The target is an SRPBCC domain-containing protein from Halobacteriales.

Target sequence: MPEVSASIDVPAPPSVVWRVLTDVDAYPQWNTLLSVDGEFAVGEAVAARLSVPGLPTVSFSPEITVIEPARELRWRSRLFGYDAEHSFLLVPQNDGTTRFVQHETIDGPFAGRIVDRLGRRMRRGFEQMNVGLRRRATELTER

Starting minibinder sequence: GIDFDVDLDALSLEELMDVMIDVDDSFDEKGEKDLGNEEYSRKLQFLAEVYDKIAKKFAAQGDTKDADWVYDGKRKASDAYEERQRKKAAQ

All structures and effects on binding described here are computed predictions, not measurements.

## V70->M + K76->Q

Problem: With V70->M + K76->Q, would the binder hold the target more firmly?

Solution: Yes, far more firmly in the prediction. In binder helix 4, K76 sat near the like-charged target R78. Neutral Q76 instead hydrogen-bonds to the target backbone at S59, R78 and F80 and touches L79. M70 trades valine's contact with target F110 for Y82 and P109, and the binder shifts position. Relieved repulsion and new packing may both help, but neither mutation is tested alone. This mutant becomes the parent.

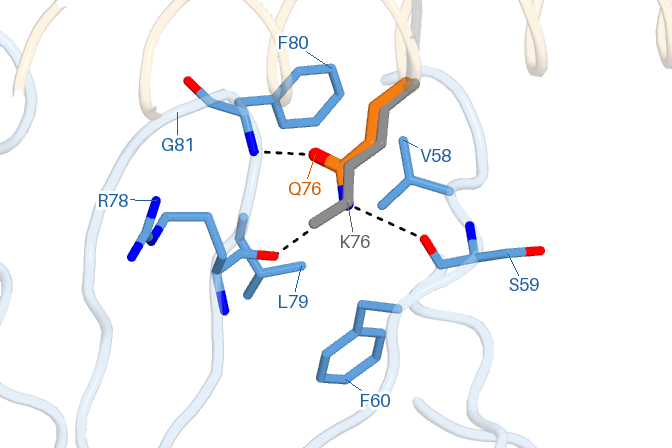
K76->Q near target S59, R78 and F80, with the old binder laid onto the new pose, the old side chain gray, the new one orange and target residues blue. Here and below, any dashes link polar atoms that lie close in one sampled model; the text follows the consensus of the predictions, so the two can differ.

## Q76->Y

Problem: Does Q76->Y compromise recognition of the target?

Solution: Yes, predicted recognition suffers. Tyrosine rests against target F80 but gives up glutamine's hydrogen bonds to the target backbone, and binder Y51 loses its own packing against F80. This stretch of backbone seems to suit an amide better than a bulky ring. The parent keeps Q76.

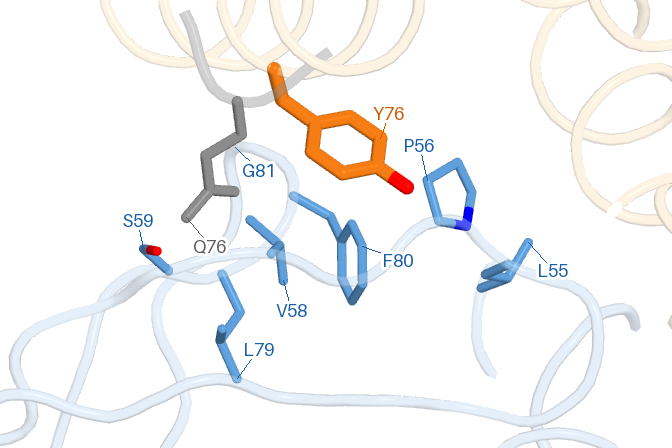
Q76->Y beside target S59, L79 and F80.

## F27->H

Problem: Would F27->H hurt how this binder sticks to the target?

Solution: Yes, it is predicted to hurt badly. From a binder loop, F27 lies against target L55 and P56 while its backbone hydrogen-bonds to R121. The smaller, more polar histidine may suit that nonpolar patch poorly, but the mutant cannot be placed reliably, so there are no new contacts to confirm this. F27 stays.

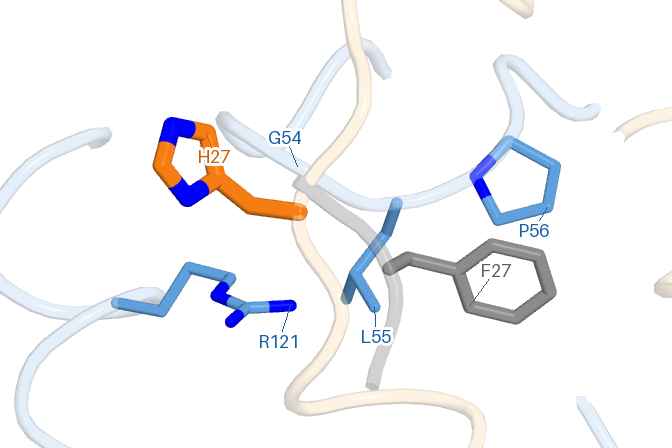
F27->H with target G54, L55, P56 and R121.

## M17->V

Problem: Does the M17->V mutant hold on to the target more tightly?

Solution: Seemingly not; its modelled grip stays similar. Both side chains reach target F110 from binder helix 1, suggesting that a shorter hydrophobic residue is enough to meet this ring. The parent retains M17.

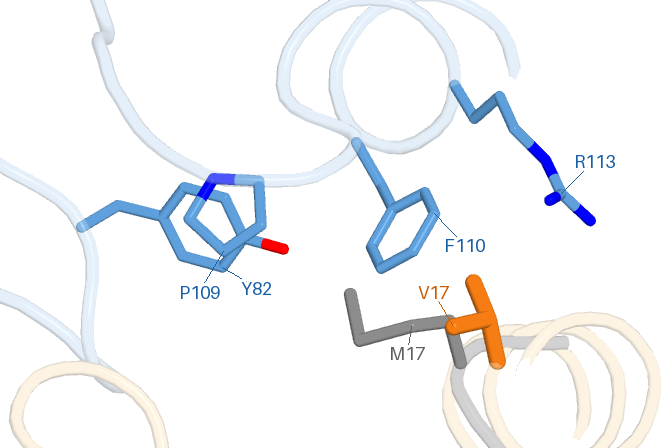
M17->V near target P109, F110 and R113.

## W69->R

Problem: If the binder carried W69->R, would it hold the target more firmly?

Solution: Yes, a firmer hold is predicted. In binder helix 4, tryptophan lay across a target patch that includes the acidic D83 and D107. Arginine forms salt bridges with both and still touches target G81 and G108. That charge pairing apparently outweighs losing the ring and bringing a positive charge near target R78. This mutant is the new parent.

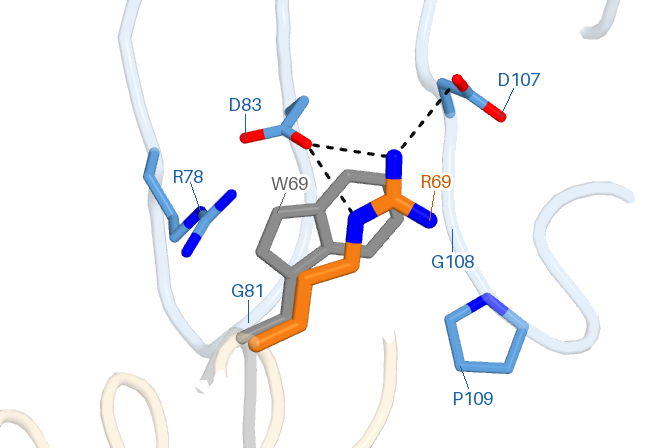
W69->R among target R78, D83, D107 and G108.

## K87->E

Problem: Does K87->E impair recognition of the target?

Solution: No, computed recognition is essentially unaffected. Late in binder helix 4, K87 lies near the positive target R49. Glutamate removes that like-charge pairing but hardly reaches the arginine, which may be why reversing the charge brings no clear benefit. The parent is unchanged.

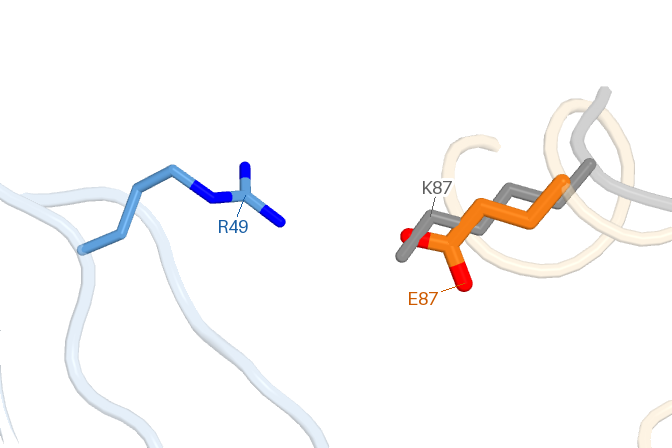
K87->E next to target R49.

## D25->L + R69->Y

Problem: Would D25->L + R69->Y weaken the binder's attachment?

Solution: Yes, it is expected to weaken it greatly. In binder helix 1, L25 adds contact with target L118 and keeps the backbone hydrogen bond to R121, but loses the salt bridge to R117. Y69 covers much of arginine's patch without bridging to target D83 and D107. Lost charge pairs are the likely cause, though the cost cannot be divided between the mutations. Neither is kept.

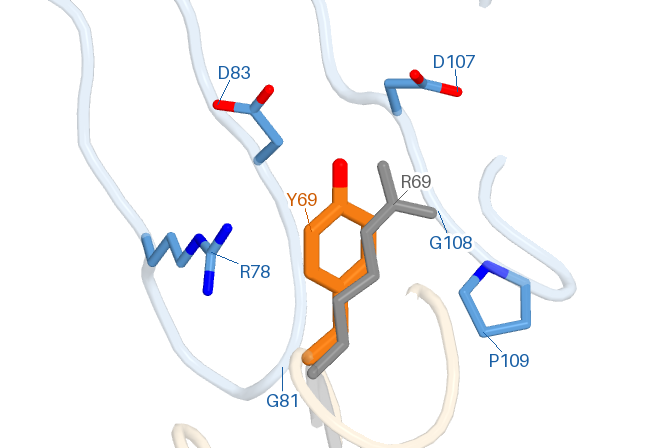
R69->Y facing target R78, D83 and D107.

## I21->L

Problem: Does the I21->L mutant grip the target more tightly?

Solution: Apparently not; the predicted grip is much the same. From binder helix 1, leucine meets target R113, I114 and R117 just as isoleucine does. Binder E14 and M20 lose some packing, but the two similarly sized hydrophobic residues seem interchangeable here. I21 remains.

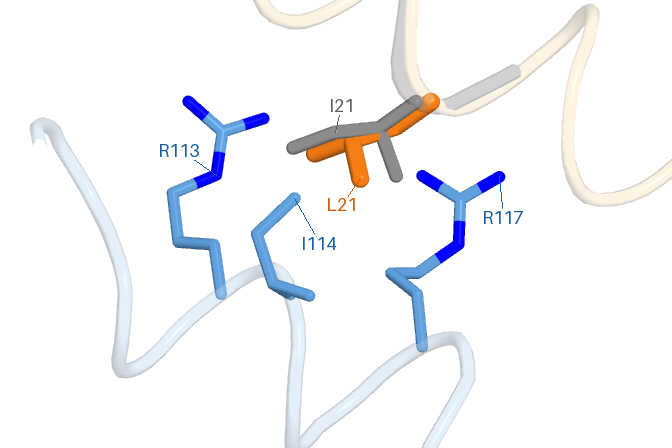
I21->L against target R113, I114 and R117.

## D24->L

Problem: Given D24->L, would the binder hold on more firmly?

Solution: Yes, more firmly, as modelled. D24 in binder helix 1 placed a charge against the nonpolar target L118. Leucine keeps that contact and also reaches target F80, plausibly a better match for these greasy surroundings. Elsewhere, binder E32 gains hydrogen bonds to target T57. The mutant takes over as parent.

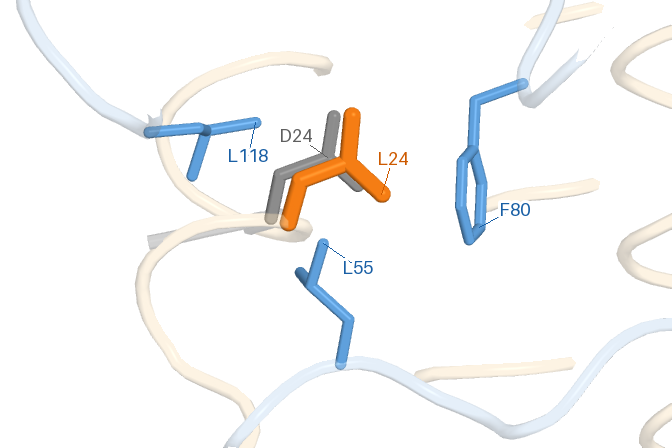
D24->L near target L55, F80 and L118.

## S26->Y + D66->F

Problem: Does S26->Y + D66->F compromise recognition?

Solution: Yes, predicted recognition is severely compromised. In binder helix 1, S26 only grazed target R121, and tyrosine finds no lasting partner. In helix 4, F66 touches target P109 as aspartate did. Binder L24 loses target F80 amid other small rearrangements, but the contacts do not clearly explain so large a drop or single out either mutation. Both are dropped.

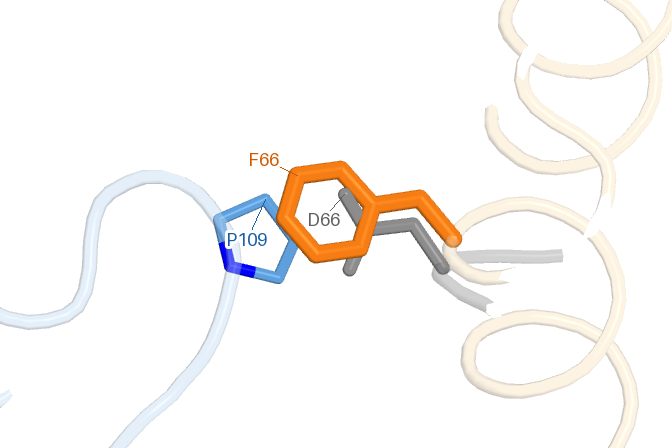
D66->F beside target P109.

## E14->R

Problem: Would E14->R hurt how the binder sticks?

Solution: No, the prediction shows no real effect. Arginine in binder helix 1 still leans on target F110 but loses glutamate's packing and salt bridge with R113. That particular charge pair therefore looks dispensable. The parent continues with E14.

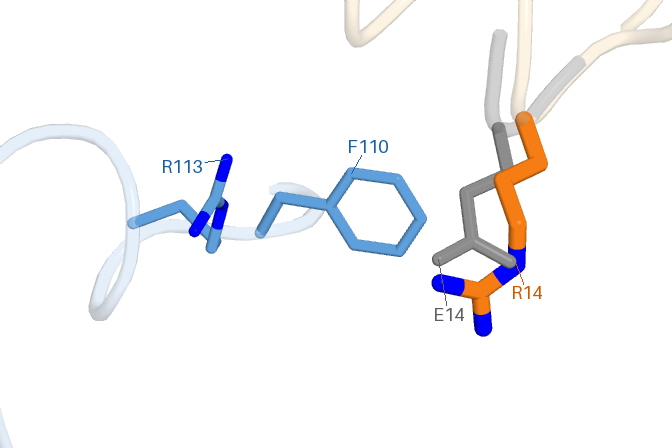
E14->R with target F110 and R113.

## L44->G

Problem: Does the L44->G mutant cling to the target more tightly?

Solution: Seemingly not; its computed grip loosens sharply. L44 in binder helix 3 presses against target P56, whereas glycine has no side chain and makes no stable contact. Glycine also tends to destabilize helices, so the damage may extend to the binder's own fold. L44 is retained.

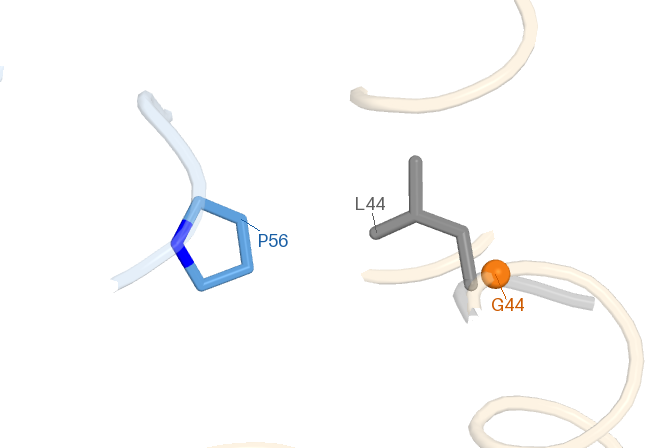
L44->G opposite target P56.

## D25->E + D28->N

Problem: With D25->E + D28->N, would the hold be firmer?

Solution: No, it is predicted to be about as firm as before. E25 keeps the salt bridge to target R117 and gains contact with L118, but loses the salt bridge to R121. In the binder loop, N28 makes a backbone hydrogen bond with target G54, which D28 only brushed. Gains and losses may cancel, and the parent stands.

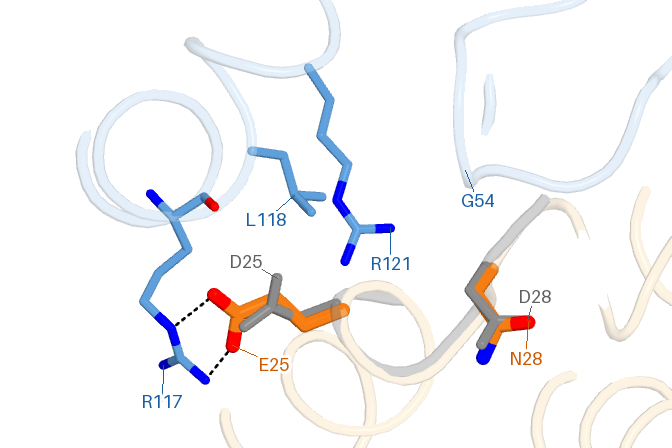
D25->E + D28->N near target G54, R117, L118 and R121.

## L24->D + Y51->F

Problem: Does L24->D + Y51->F harm recognition of the target?

Solution: Yes, modelled recognition declines. Restoring aspartate removes position 24's contact with target F80. In binder helix 3, F51 still touches F80 but lacks the hydroxyl that bonded to its backbone. Since D24->L helped alone, its reversal could account for the decline, leaving the hydroxyl's value uncertain. Neither mutation is carried forward.

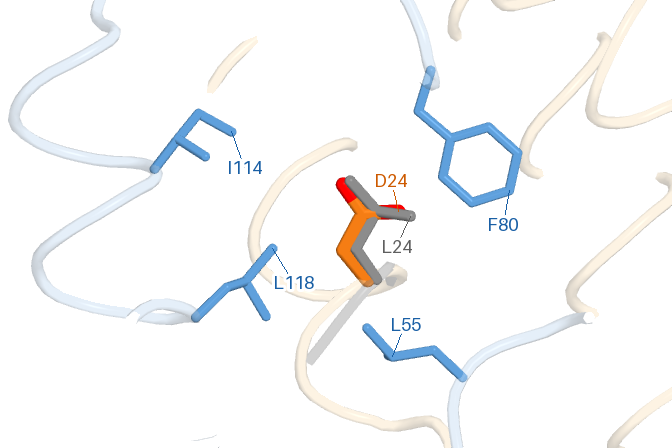
L24->D among target L55, F80, I114 and L118.

## F27->Y + Q76->Y

Problem: Would F27->Y + Q76->Y make the binder stick less well?

Solution: Yes, it is predicted to hurt. Y27 lies along target G54, L55 and P56 but loses the backbone hydrogen bond to R121. Y76 touches target V58 and F80 without glutamine's bonds to the S59 and F80 backbone. Q76->Y alone hurt an earlier parent, so F27->Y need not be at fault. The parent keeps F27 and Q76.

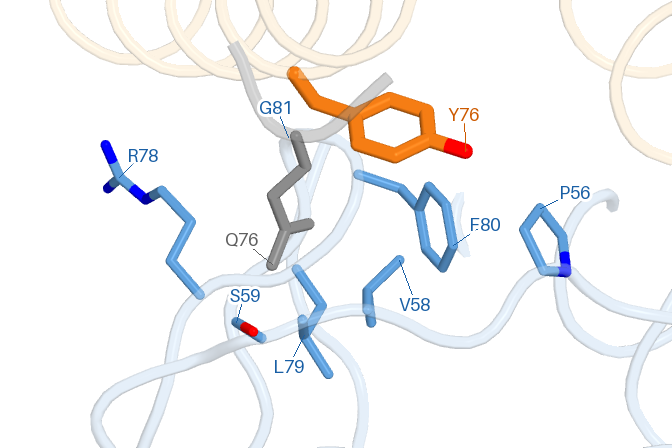
Q76->Y alongside target V58, S59 and F80.

## A90->Q

Problem: Does the A90->Q mutant hold the target more tightly?

Solution: Seemingly not; a similar grip is expected. Position 90 lies at the end of binder helix 4, where neither side chain makes a lasting contact with the target, which probably explains the indifference. A90 stays.

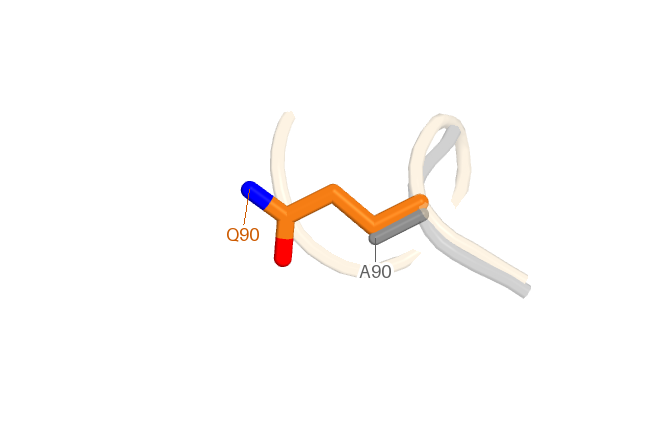
A90->Q, with no target residue close enough to draw.

## What this target wants from a binder

The best design carries D24->L + W69->R + V70->M + K76->Q and is predicted to bind far better than the start.

Final sequence: GIDFDVDLDALSLEELMDVMIDVLDSFDEKGEKDLGNEEYSRKLQFLAEVYDKIAKKFAAQGDTKDADRMYDGKRQASDAYEERQRKKAAQ

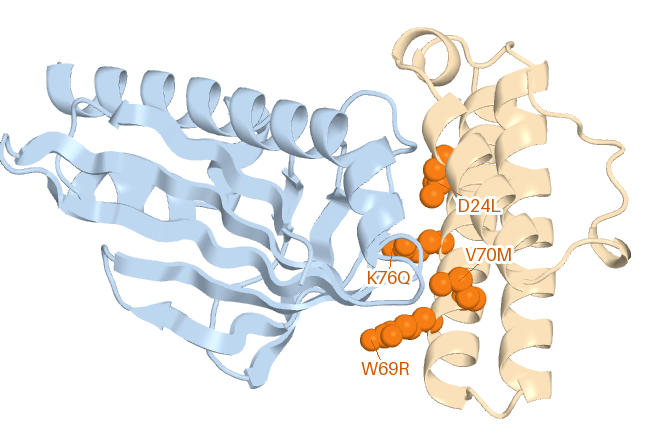
The whole final complex, with the target pale blue, the binder pale orange and the side chains that differ from the start as orange spheres.

The predictions favor polar side chains matched to their partners on binder helix 4: glutamine at 76 for the target backbone at S59 and F80, and arginine at 69 for target D83 and D107. They favor hydrophobic side chains at the nonpolar patches: leucine at 24 against target F80 and L118, and phenylalanine at 27 and leucine at 44 against target P56. Binder M70 meets target Y82 and P109, though its separate contribution is unknown.

Acidic binder residues at 18, 22 and 25 pair with target R113, R117 and R121, while the salt bridge from 14 appears optional. Binder positions 17 and 21 tolerate the hydrophobic swaps tried, and the changes at 87 and 90 matter little.

The predictions disfavor tyrosine at 76, aspartate at 24, histidine at 27 and glycine at 44. They also argue against removing the charges at 25 and 69 together, and against pairing tyrosine at 26 with phenylalanine at 66.